An arginine stands out on the sheet of this target, a positive charge beside a stretch of small and oily side chains. The protein is a YbjN domain-containing protein from unclassified Alphaproteobacteria, and the binder is a helical miniprotein of 82 residues.

Target sequence: MQTSQALAADIDAIADHLRLLGLPIEVVDLSGGSKGIRATTSGIPFSAFLFKNDEQNSPYLMLSAMFPDRKVSLEWANAWNSRFPLTRATVASEGEPMLTQAIILTGIDTDHLKEVASWWDLLLRIFVEDILSVSPLPPT

Starting binder: SLKKEFEEKKAKVKKVINGSARTVAKAFMRLAKVVLALKKDGELTEEIKKEFLEVVDLAKKKHPNDFEIFHIEIEITAAMYS

The predicted pose of the binder on its target:
């Protein structure tokens, strides 16, 4: 019998659970005393960080990958979002494709984080393939 | 020079700091690219790291809900100390 545990809204706790799932994880000290996560899934780097609202007790975790050497259109990002509603494609300020997923942490457990990580890995791999189809790397 | 570009891009972030989050994020990304270039060329001094982190703190305080700024900070901080 497995029992799940409540997931703490704390970067160190989240990093520990992602490490237990086998992901390479680095906790990064940020300005202002906050922390972020740099991680890798299937060889693809991504970041994770928390947003908290002092007036609302509903913190959320943001998973985020940005591909700074690539340019995509707003139409491309909209097409992604029409196909894959669990994540959000955006075009960053210099045209870079960016994939995000926001997870409300209230009431979730470690089994939920495992499912989130599994879906993130799958969708991020598809996202990379879709980027390469419209913006291939130069030959080496 | 890359040091001159750093000063120019830093000044641009400060100039636009009171504008929209997207305008600030654009200027901030351009500054971050210069920091990466300085690291690659072996010219990223502790003074430049400190100055960059002060700009990061300013941008986060002014635009605390903009996730693009947070993503860029995580990426550059990891790179500066790798």
């Amino acid at each position: 019998m497995q029992t799940s545990q409540a997931l703490a809204a704390d970067i160190d706790a989240i990093a520990d659970h992602l490490r237990l799932l086998g992901l390479p994880i680095e906790v990064v000290d940020l300005s202002g005393g906050s922390k972020g996560i740099r991680a890798t899934t299937s060889g693809i780097p991504f970041s994770a960080f928390l947003f908290k609202n002092d007036e609302q007790n509903s913190p959320y975790l943001m998973l985020s990958a940005m591909f700074p050497d690539r340019k995509v259109s707003l139409e491309w990002a909209n097409a992604w979002n029409s196909r894959f509603p669990l994540t959000r494609a955006t075009v960053a300020s210099e045209g870079e494709p960016m994939l995000t997923q926001a997870i409300i942490l209230t009431g979730i457990d470690t089994d939920h984080l495992k499912e989130v990580a599994s879906w993130w890995d799958l969708l991020l791999r598809i996202f990379v393939e879709d980027i390469l189809s419209v913006s291939p790397l130069p030959p080496t | 020079s890359l040091k001159k570009e750093f000063e120019e891009k830093k000044a641009k972030v400060k100039k636009v700091i009171n504008g929209s989050a997207r305008t600030v994020a654009k200027a901030f990304m351009r500054l971050a690219k210069v920091v990466l270039a300085l690291k690659k060329d072996g010219e990223l001094t502790e003074e430049i790291k400190k100055e960059f982190l002060e700009v990061v703190d300013l941008a986060k305080k002014k635009h605390p809900n903009d996730f693009e700024i947070f993503h860029i900070e995580i990426e550059i901080t990891a790179a500066m100390y790798s």

Every structure and outcome here is a prediction, with no binding measurements behind it. The binder lays helix 4 across the target's sheet, while helices 2 and 3 reach the flanking loops. Each step changes the baseline, meaning the best design so far.

What happens on changing lysine 26 to tyrosine, phenylalanine 70 to histidine and glutamate 73 to arginine? Lys26 rests against the target's Ser93 and Glu94, and Phe70 against its Phe49 and Phe51. Glu73 touches its Leu30 and hydrogen-bonds to its Ser31.

Result: Predicted binding is reduced, and the binder has no reliable placement. Arginine may be unable to replace a carboxylate that accepts hydrogen bonds from Ser31, but the three changes cannot be separated.

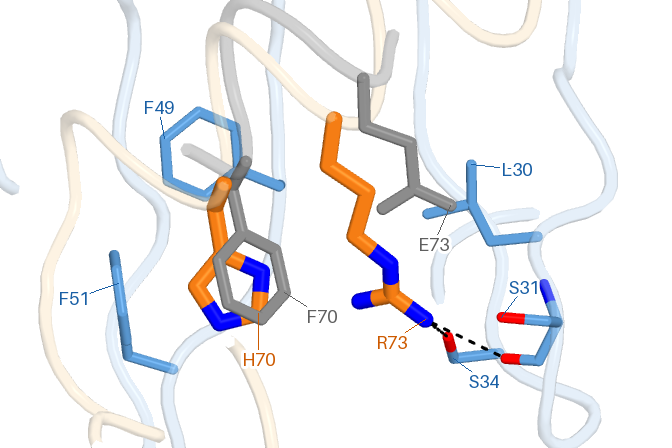
Glutamate 73 to arginine and phenylalanine 70 to histidine near the target's Ser31, Phe49 and Phe51, with old side chains gray, new ones orange and target residues blue. The close-ups each come from a single predicted structure, whose polar contacts are dashed; the discussion ignores those that don't recur across predictions.

What about lysine 33 to arginine? This helix 2 lysine forms a salt bridge with the target's Glu96.

Result: Predicted binding is essentially unchanged, and the baseline stays. Arginine makes the same bridge, suggesting that either positive side chain serves.

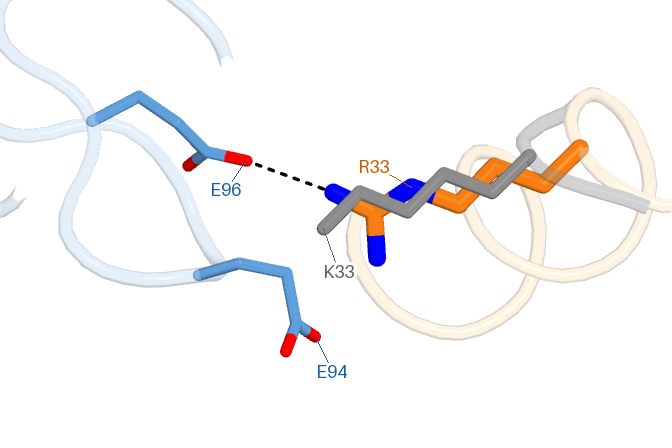
Lysine 33 to arginine beside the target's Glu94 and Glu96.

How does glutamate 75 to aspartate fare? From helix 4, Glu75 pairs with the target's Arg38, the arginine on the sheet, and hydrogen-bonds to its Ser47.

Result: Predicted affinity holds about level, so the change is not kept. Aspartate preserves both interactions, apparently with reach to spare.

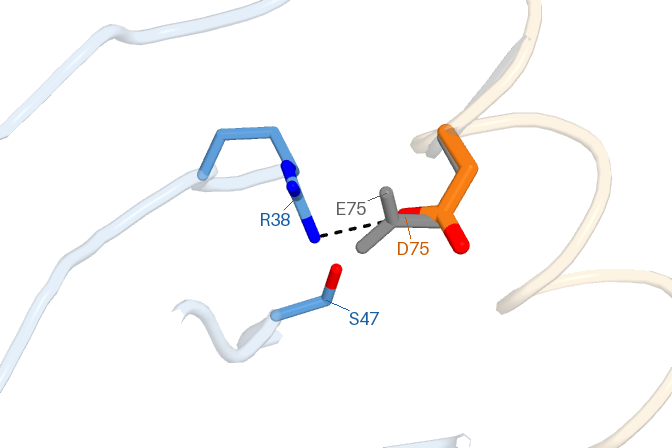
Glutamate 75 to aspartate with the target's Arg38 and Ser47.

What follows from arginine 30 to isoleucine with threonine 77 to phenylalanine? Arg30 forms a salt bridge with the target's Glu94, and Thr77 sits against its Val28.

Result: The variant is predicted to bind far more weakly, and its position becomes uncertain. Isoleucine cannot pair with a charge, and a large ring may crowd the strand carrying Val28. Either could be responsible.

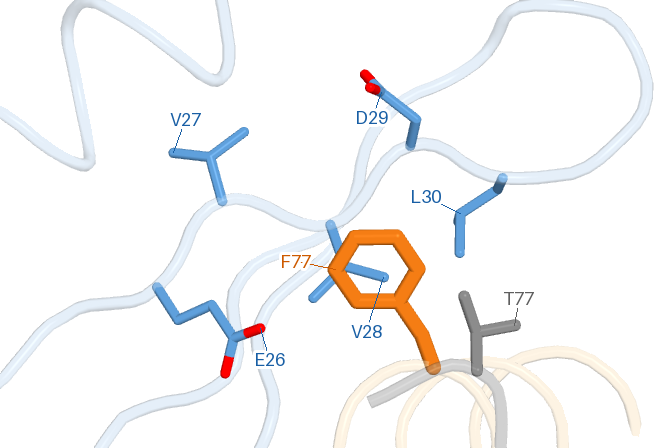
Threonine 77 to phenylalanine near the target's Val28 and Leu30, with the variant laid onto the earlier pose.

Now take glutamate 73 to leucine, isoleucine 74 to glycine and threonine 77 to valine: what do they do? Glu73 bonds to the target's Ser31, Ile74 nestles among its Leu30, Gly36, Ser47 and Phe49, and Thr77 meets its Val28.

Result: Predicted affinity falls sharply, with no dependable model of the complex. Leucine offers no side-chain hydrogen bonds, while glycine probably leaves a hollow and loosens the helix.

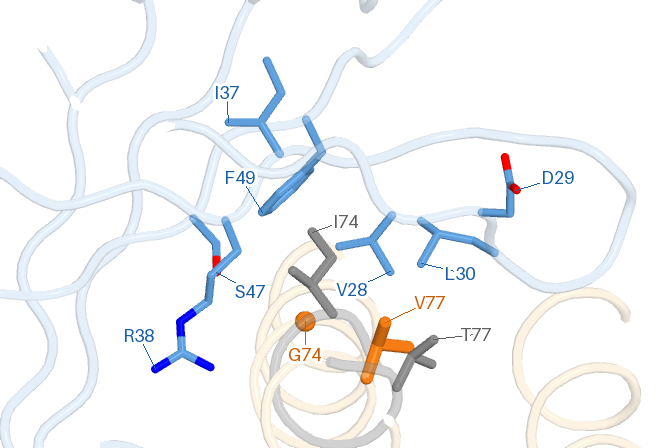
Isoleucine 74 to glycine and threonine 77 to valine over the target's Val28, Leu30 and Phe49, superimposed on the earlier pose.

What does histidine 71 to glutamine do alone? In the middle of helix 4, His71 hydrogen-bonds to the target's Ser64 and lies against its Ala65, Met66 and Met98.

Result: The change is computed to be favorable and enters the baseline. Glutamine keeps the Ser64 bond and the Met98 contact. Elsewhere, the binder's Met29 and Lys33 gain contacts while its Arg22 loses hydrogen bonds to the target's backbone. This mixed exchange does not clearly explain the gain.

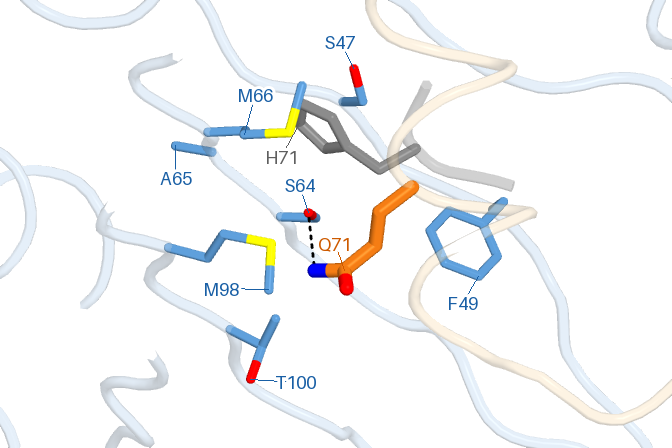
Histidine 71 to glutamine among the target's Ser64, Met66 and Met98.

And lysine 26 to arginine with valine 56 to alanine? Lys26 leans on the target's Ser93, and Val56, in helix 3, just grazes its Ser31.

Result: This pair is predicted to bind more tightly, and both changes carry forward. The new residues touch what the old ones did, but the binder's Leu53 now meets Ser31 and the backbone of its Asp57 hydrogen-bonds to it. The smaller alanine may let helix 3 settle closer, though arginine could also contribute.

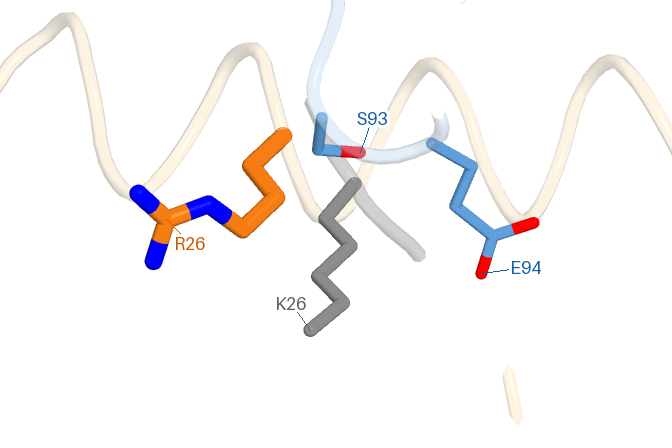
Lysine 26 to arginine next to the target's Ser93 and Glu94.

What comes of leucine 36 to valine and lysine 60 to leucine? Leu36, in helix 2, contacts the target's Pro68. Lys60, in helix 3, hydrogen-bonds to the side chain and backbone of its Ser31.

Result: The design is predicted to bind worse. Val36 has no consistent partner, Leu60 only brushes Ser31, and the contacts just gained by Leu53 and Asp57 disappear. Losing the lysine's amine plausibly releases that edge of the site, although the shorter valine may share the blame.

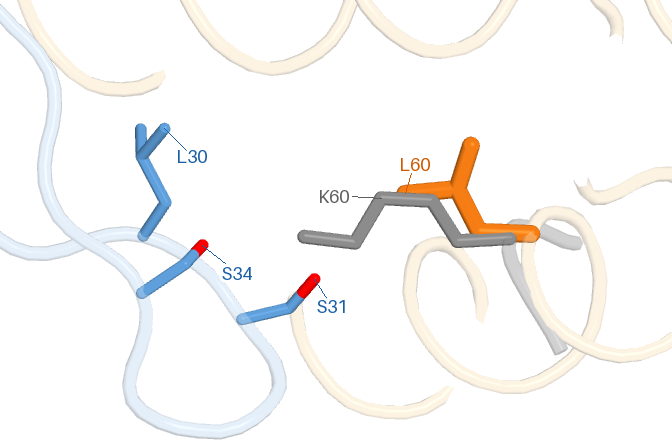
Lysine 60 to leucine near the target's Leu30, Ser31 and Ser34.

How do arginine 30 to valine, aspartate 66 to leucine and glutamate 73 to histidine play out? Arg30 pairs with the target's Glu94, the loop residue Asp66 skims its Phe51, and Glu73 bonds to its Ser31.

Result: Predicted binding is greatly reduced, and no trustworthy arrangement emerges. The likely cost is losing polar anchors on both sides of the site at once.

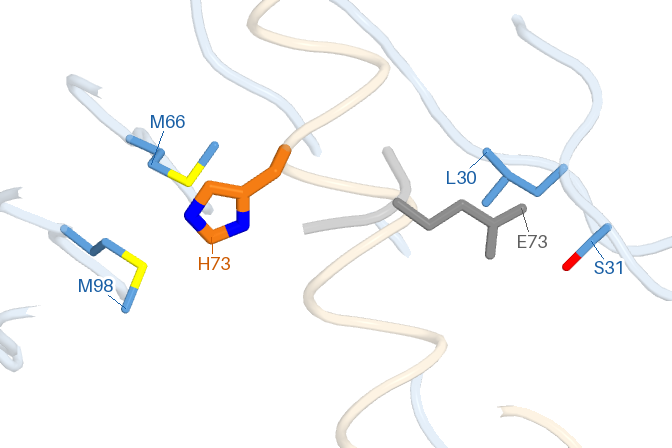
Glutamate 73 to histidine by the target's Leu30 and Ser31, with the variant placed on the earlier pose.

What if glutamine 71 to histidine restores the original residue? Gln71 currently touches the target's Phe49 and Met98 and hydrogen-bonds to its Ser64.

Result: Predicted affinity rises, and histidine rejoins the baseline. It keeps the Ser64 bond and recovers Ala65 and Met66, while the binder's Arg26 gains a hydrogen bond to the backbone of the target's Ser93. Each direction of this swap has now come out ahead. The intervening changes at binder positions 26 and 56 may matter, or the difference may reflect variability in the predictions.

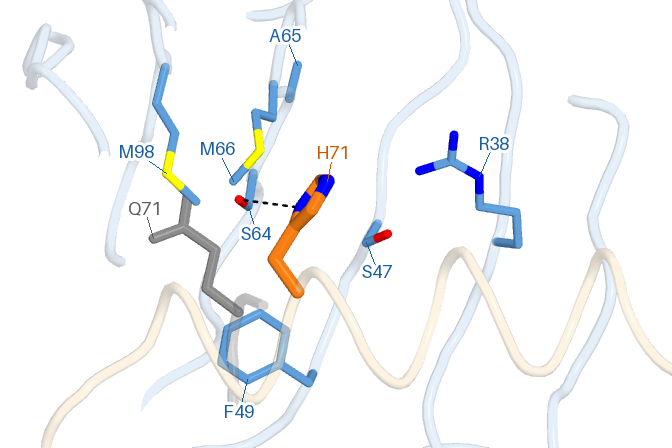
Glutamine 71 to histidine with the target's Phe49, Ser64, Ala65 and Met66.

Where do leucine 53 to methionine, glutamate 68 to arginine and glutamate 73 to tryptophan lead? Leu53 now lightly touches the target's Ser31, to which Glu73 bonds. Glu68, in helix 4, hydrogen-bonds to the target's Ser93 but sits near the like charge of its Glu96.

Result: The combination is computed to be strongly unfavorable, leaving the docking unresolved. Arginine might relieve the charge repulsion, but that seems to count for little when both serine-binding carboxylates are replaced by bulkier groups.

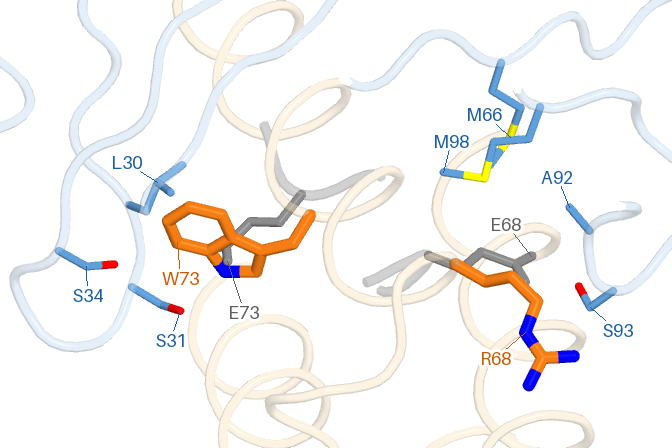
Glutamate 68 to arginine and glutamate 73 to tryptophan near the target's Ser93 and Ser31, overlaid on the earlier pose.

What is the effect of lysine 33 to methionine with glutamate 75 to histidine? Lys33 now forms a salt bridge with the target's Glu94, and Glu75 with its Arg38.

Result: Predicted affinity drops steeply. Both bridges vanish: Met33 makes only glancing contacts, and His75 lies against the target's Met66 and Pro68 instead. The binder's Arg22 and Arg26 also lose contacts with the Ser93 loop, hinting that helix 2 has lost its hold there.

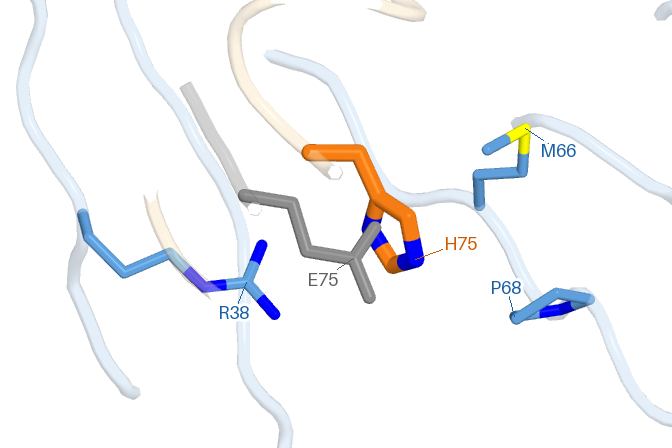
Glutamate 75 to histidine among the target's Arg38, Met66 and Pro68.

What about phenylalanine 70 to histidine, glutamate 75 to methionine and isoleucine 76 to threonine? Phe70 lies on the target's Phe49 and Phe51, Glu75 pairs with its Arg38, and Ile76 has no regular target contact.

Result: Predicted binding is improved, and all three changes are kept. His70 retains the aromatic contacts, and Met75 rests along Arg38, probably using the arginine's nonpolar stem. Thr76 still has no steady partner. No single change can take the credit, but the Arg38 salt bridge is evidently dispensable here, and histidine 70 was probably not the trouble in the first step.

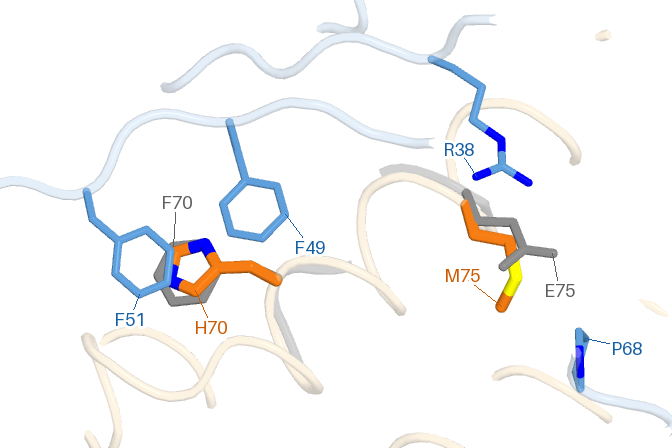
Phenylalanine 70 to histidine and glutamate 75 to methionine with the target's Phe49, Phe51 and Arg38.

How does the binder respond to arginine 26 to phenylalanine and histidine 70 to tyrosine? Arg26 hydrogen-bonds to the target's Ser93 and touches its Glu94, while His70 sits on its Phe49 and Phe51.

Result: It is predicted to bind more weakly. Tyr70 keeps the same partners and Phe26 still lies against the loop, but both positions 26 and 68 of the binder lose hydrogen bonds to the Ser93 backbone. An oily ring may suit this polar, acidic loop poorly, though tyrosine is not cleared.

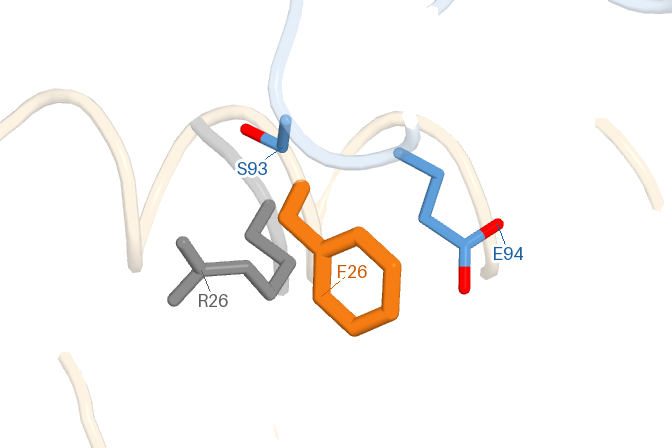
Arginine 26 to phenylalanine beside the target's Ser93 and Glu94.

What happens with lysine 60 to tyrosine and glutamate 68 to serine? Lys60 hydrogen-bonds to the target's Ser31 and Ser34, and Glu68 to its Ser93.

Result: Predicted binding is much reduced. Tyr60 merely grazes the target's Phe49, Ser68 only brushes its Met66 and Met98, and the binder's Arg26 loses its Ser93 bonds too. Tyrosine seems a poor stand-in for a flexible amine, and serine is probably too short to reach the loop.

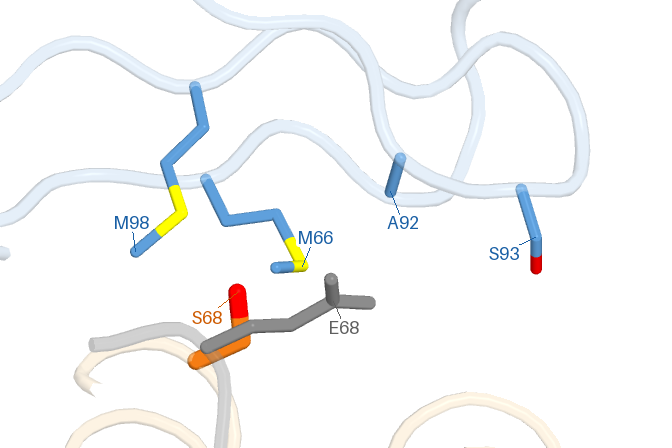
Glutamate 68 to serine near the target's Met66, Ser93 and Met98.

What do lysine 33 to arginine, phenylalanine 67 to alanine and tyrosine 81 to asparagine bring? Lys33 bridges to the target's Glu94 and Glu96, Phe67 contacts its Phe51 and Met62 from the start of helix 4, and Tyr81 has no lasting contact.

Result: The variant is predicted to bind better and becomes the baseline. Arg33 keeps both bridges, Ala67 touches the sheet only lightly, and Asn81 stays uninvolved. The binder's His71 gains a hydrogen bond to the target's Ser47, and its Met75 reaches Pro45 and Phe46. Removing the ring may let helix 4 reseat, though that change is not tested alone.

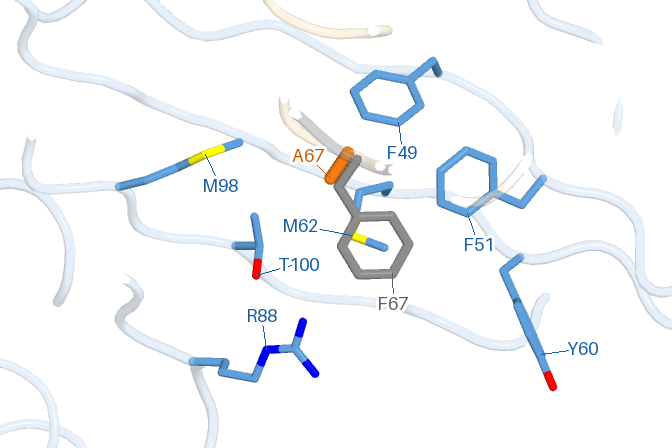
Phenylalanine 67 to alanine above the target's Phe49, Phe51, Met62 and Met98.

That design is the best overall, predicted to bind far better than the start and with a confidently modelled interface. It carries Arg26, Arg33, Ala56, Ala67, His70, Met75, Thr76 and Asn81.

Final binder: SLKKEFEEKKAKVKKVINGSARTVARAFMRLARVVLALKKDGELTEEIKKEFLEVADLAKKKHPNDAEIHHIEIMTTAAMNS

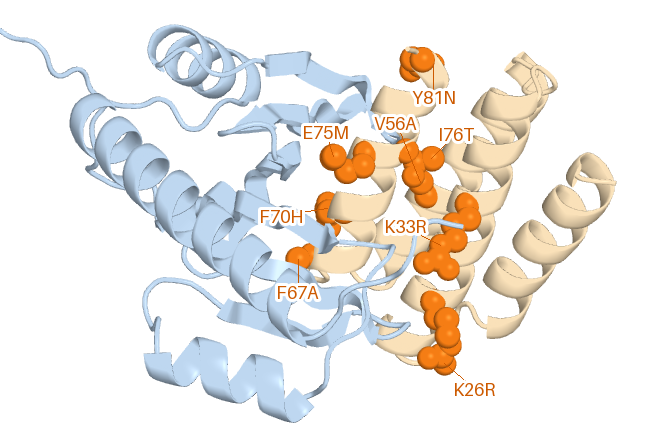
The final complex, with the target pale blue, the binder pale orange and side chains that differ from the start as orange spheres.

The predictions favor a binder that covers the sheet with moderately sized side chains and holds both edges with polar ones. In the middle, the binder's Ile74 fills the space by the target's Leu30 and Phe49, and its His70 meets Phe49 and Phe51. Position 71 needs a hydrogen-bonding partner for the target's Ser64, with histidine preferred in the later setting. Position 75 can meet the target's Arg38 with an acid or with methionine, and position 67 needs no ring.

At one edge, the favored designs keep Lys60 and Glu73 bonded to the target's Ser31. At the other, they keep Glu68 on its Ser93, with positive side chains at binder positions 26, 30 and 33 facing the loop around its Glu94 and Glu96. The predictions discourage replacing these charged anchors, putting glycine at position 74 or adding a bulky ring at position 77. Each warning comes from changes made in groups, so it is firmer about the pattern than about any single residue.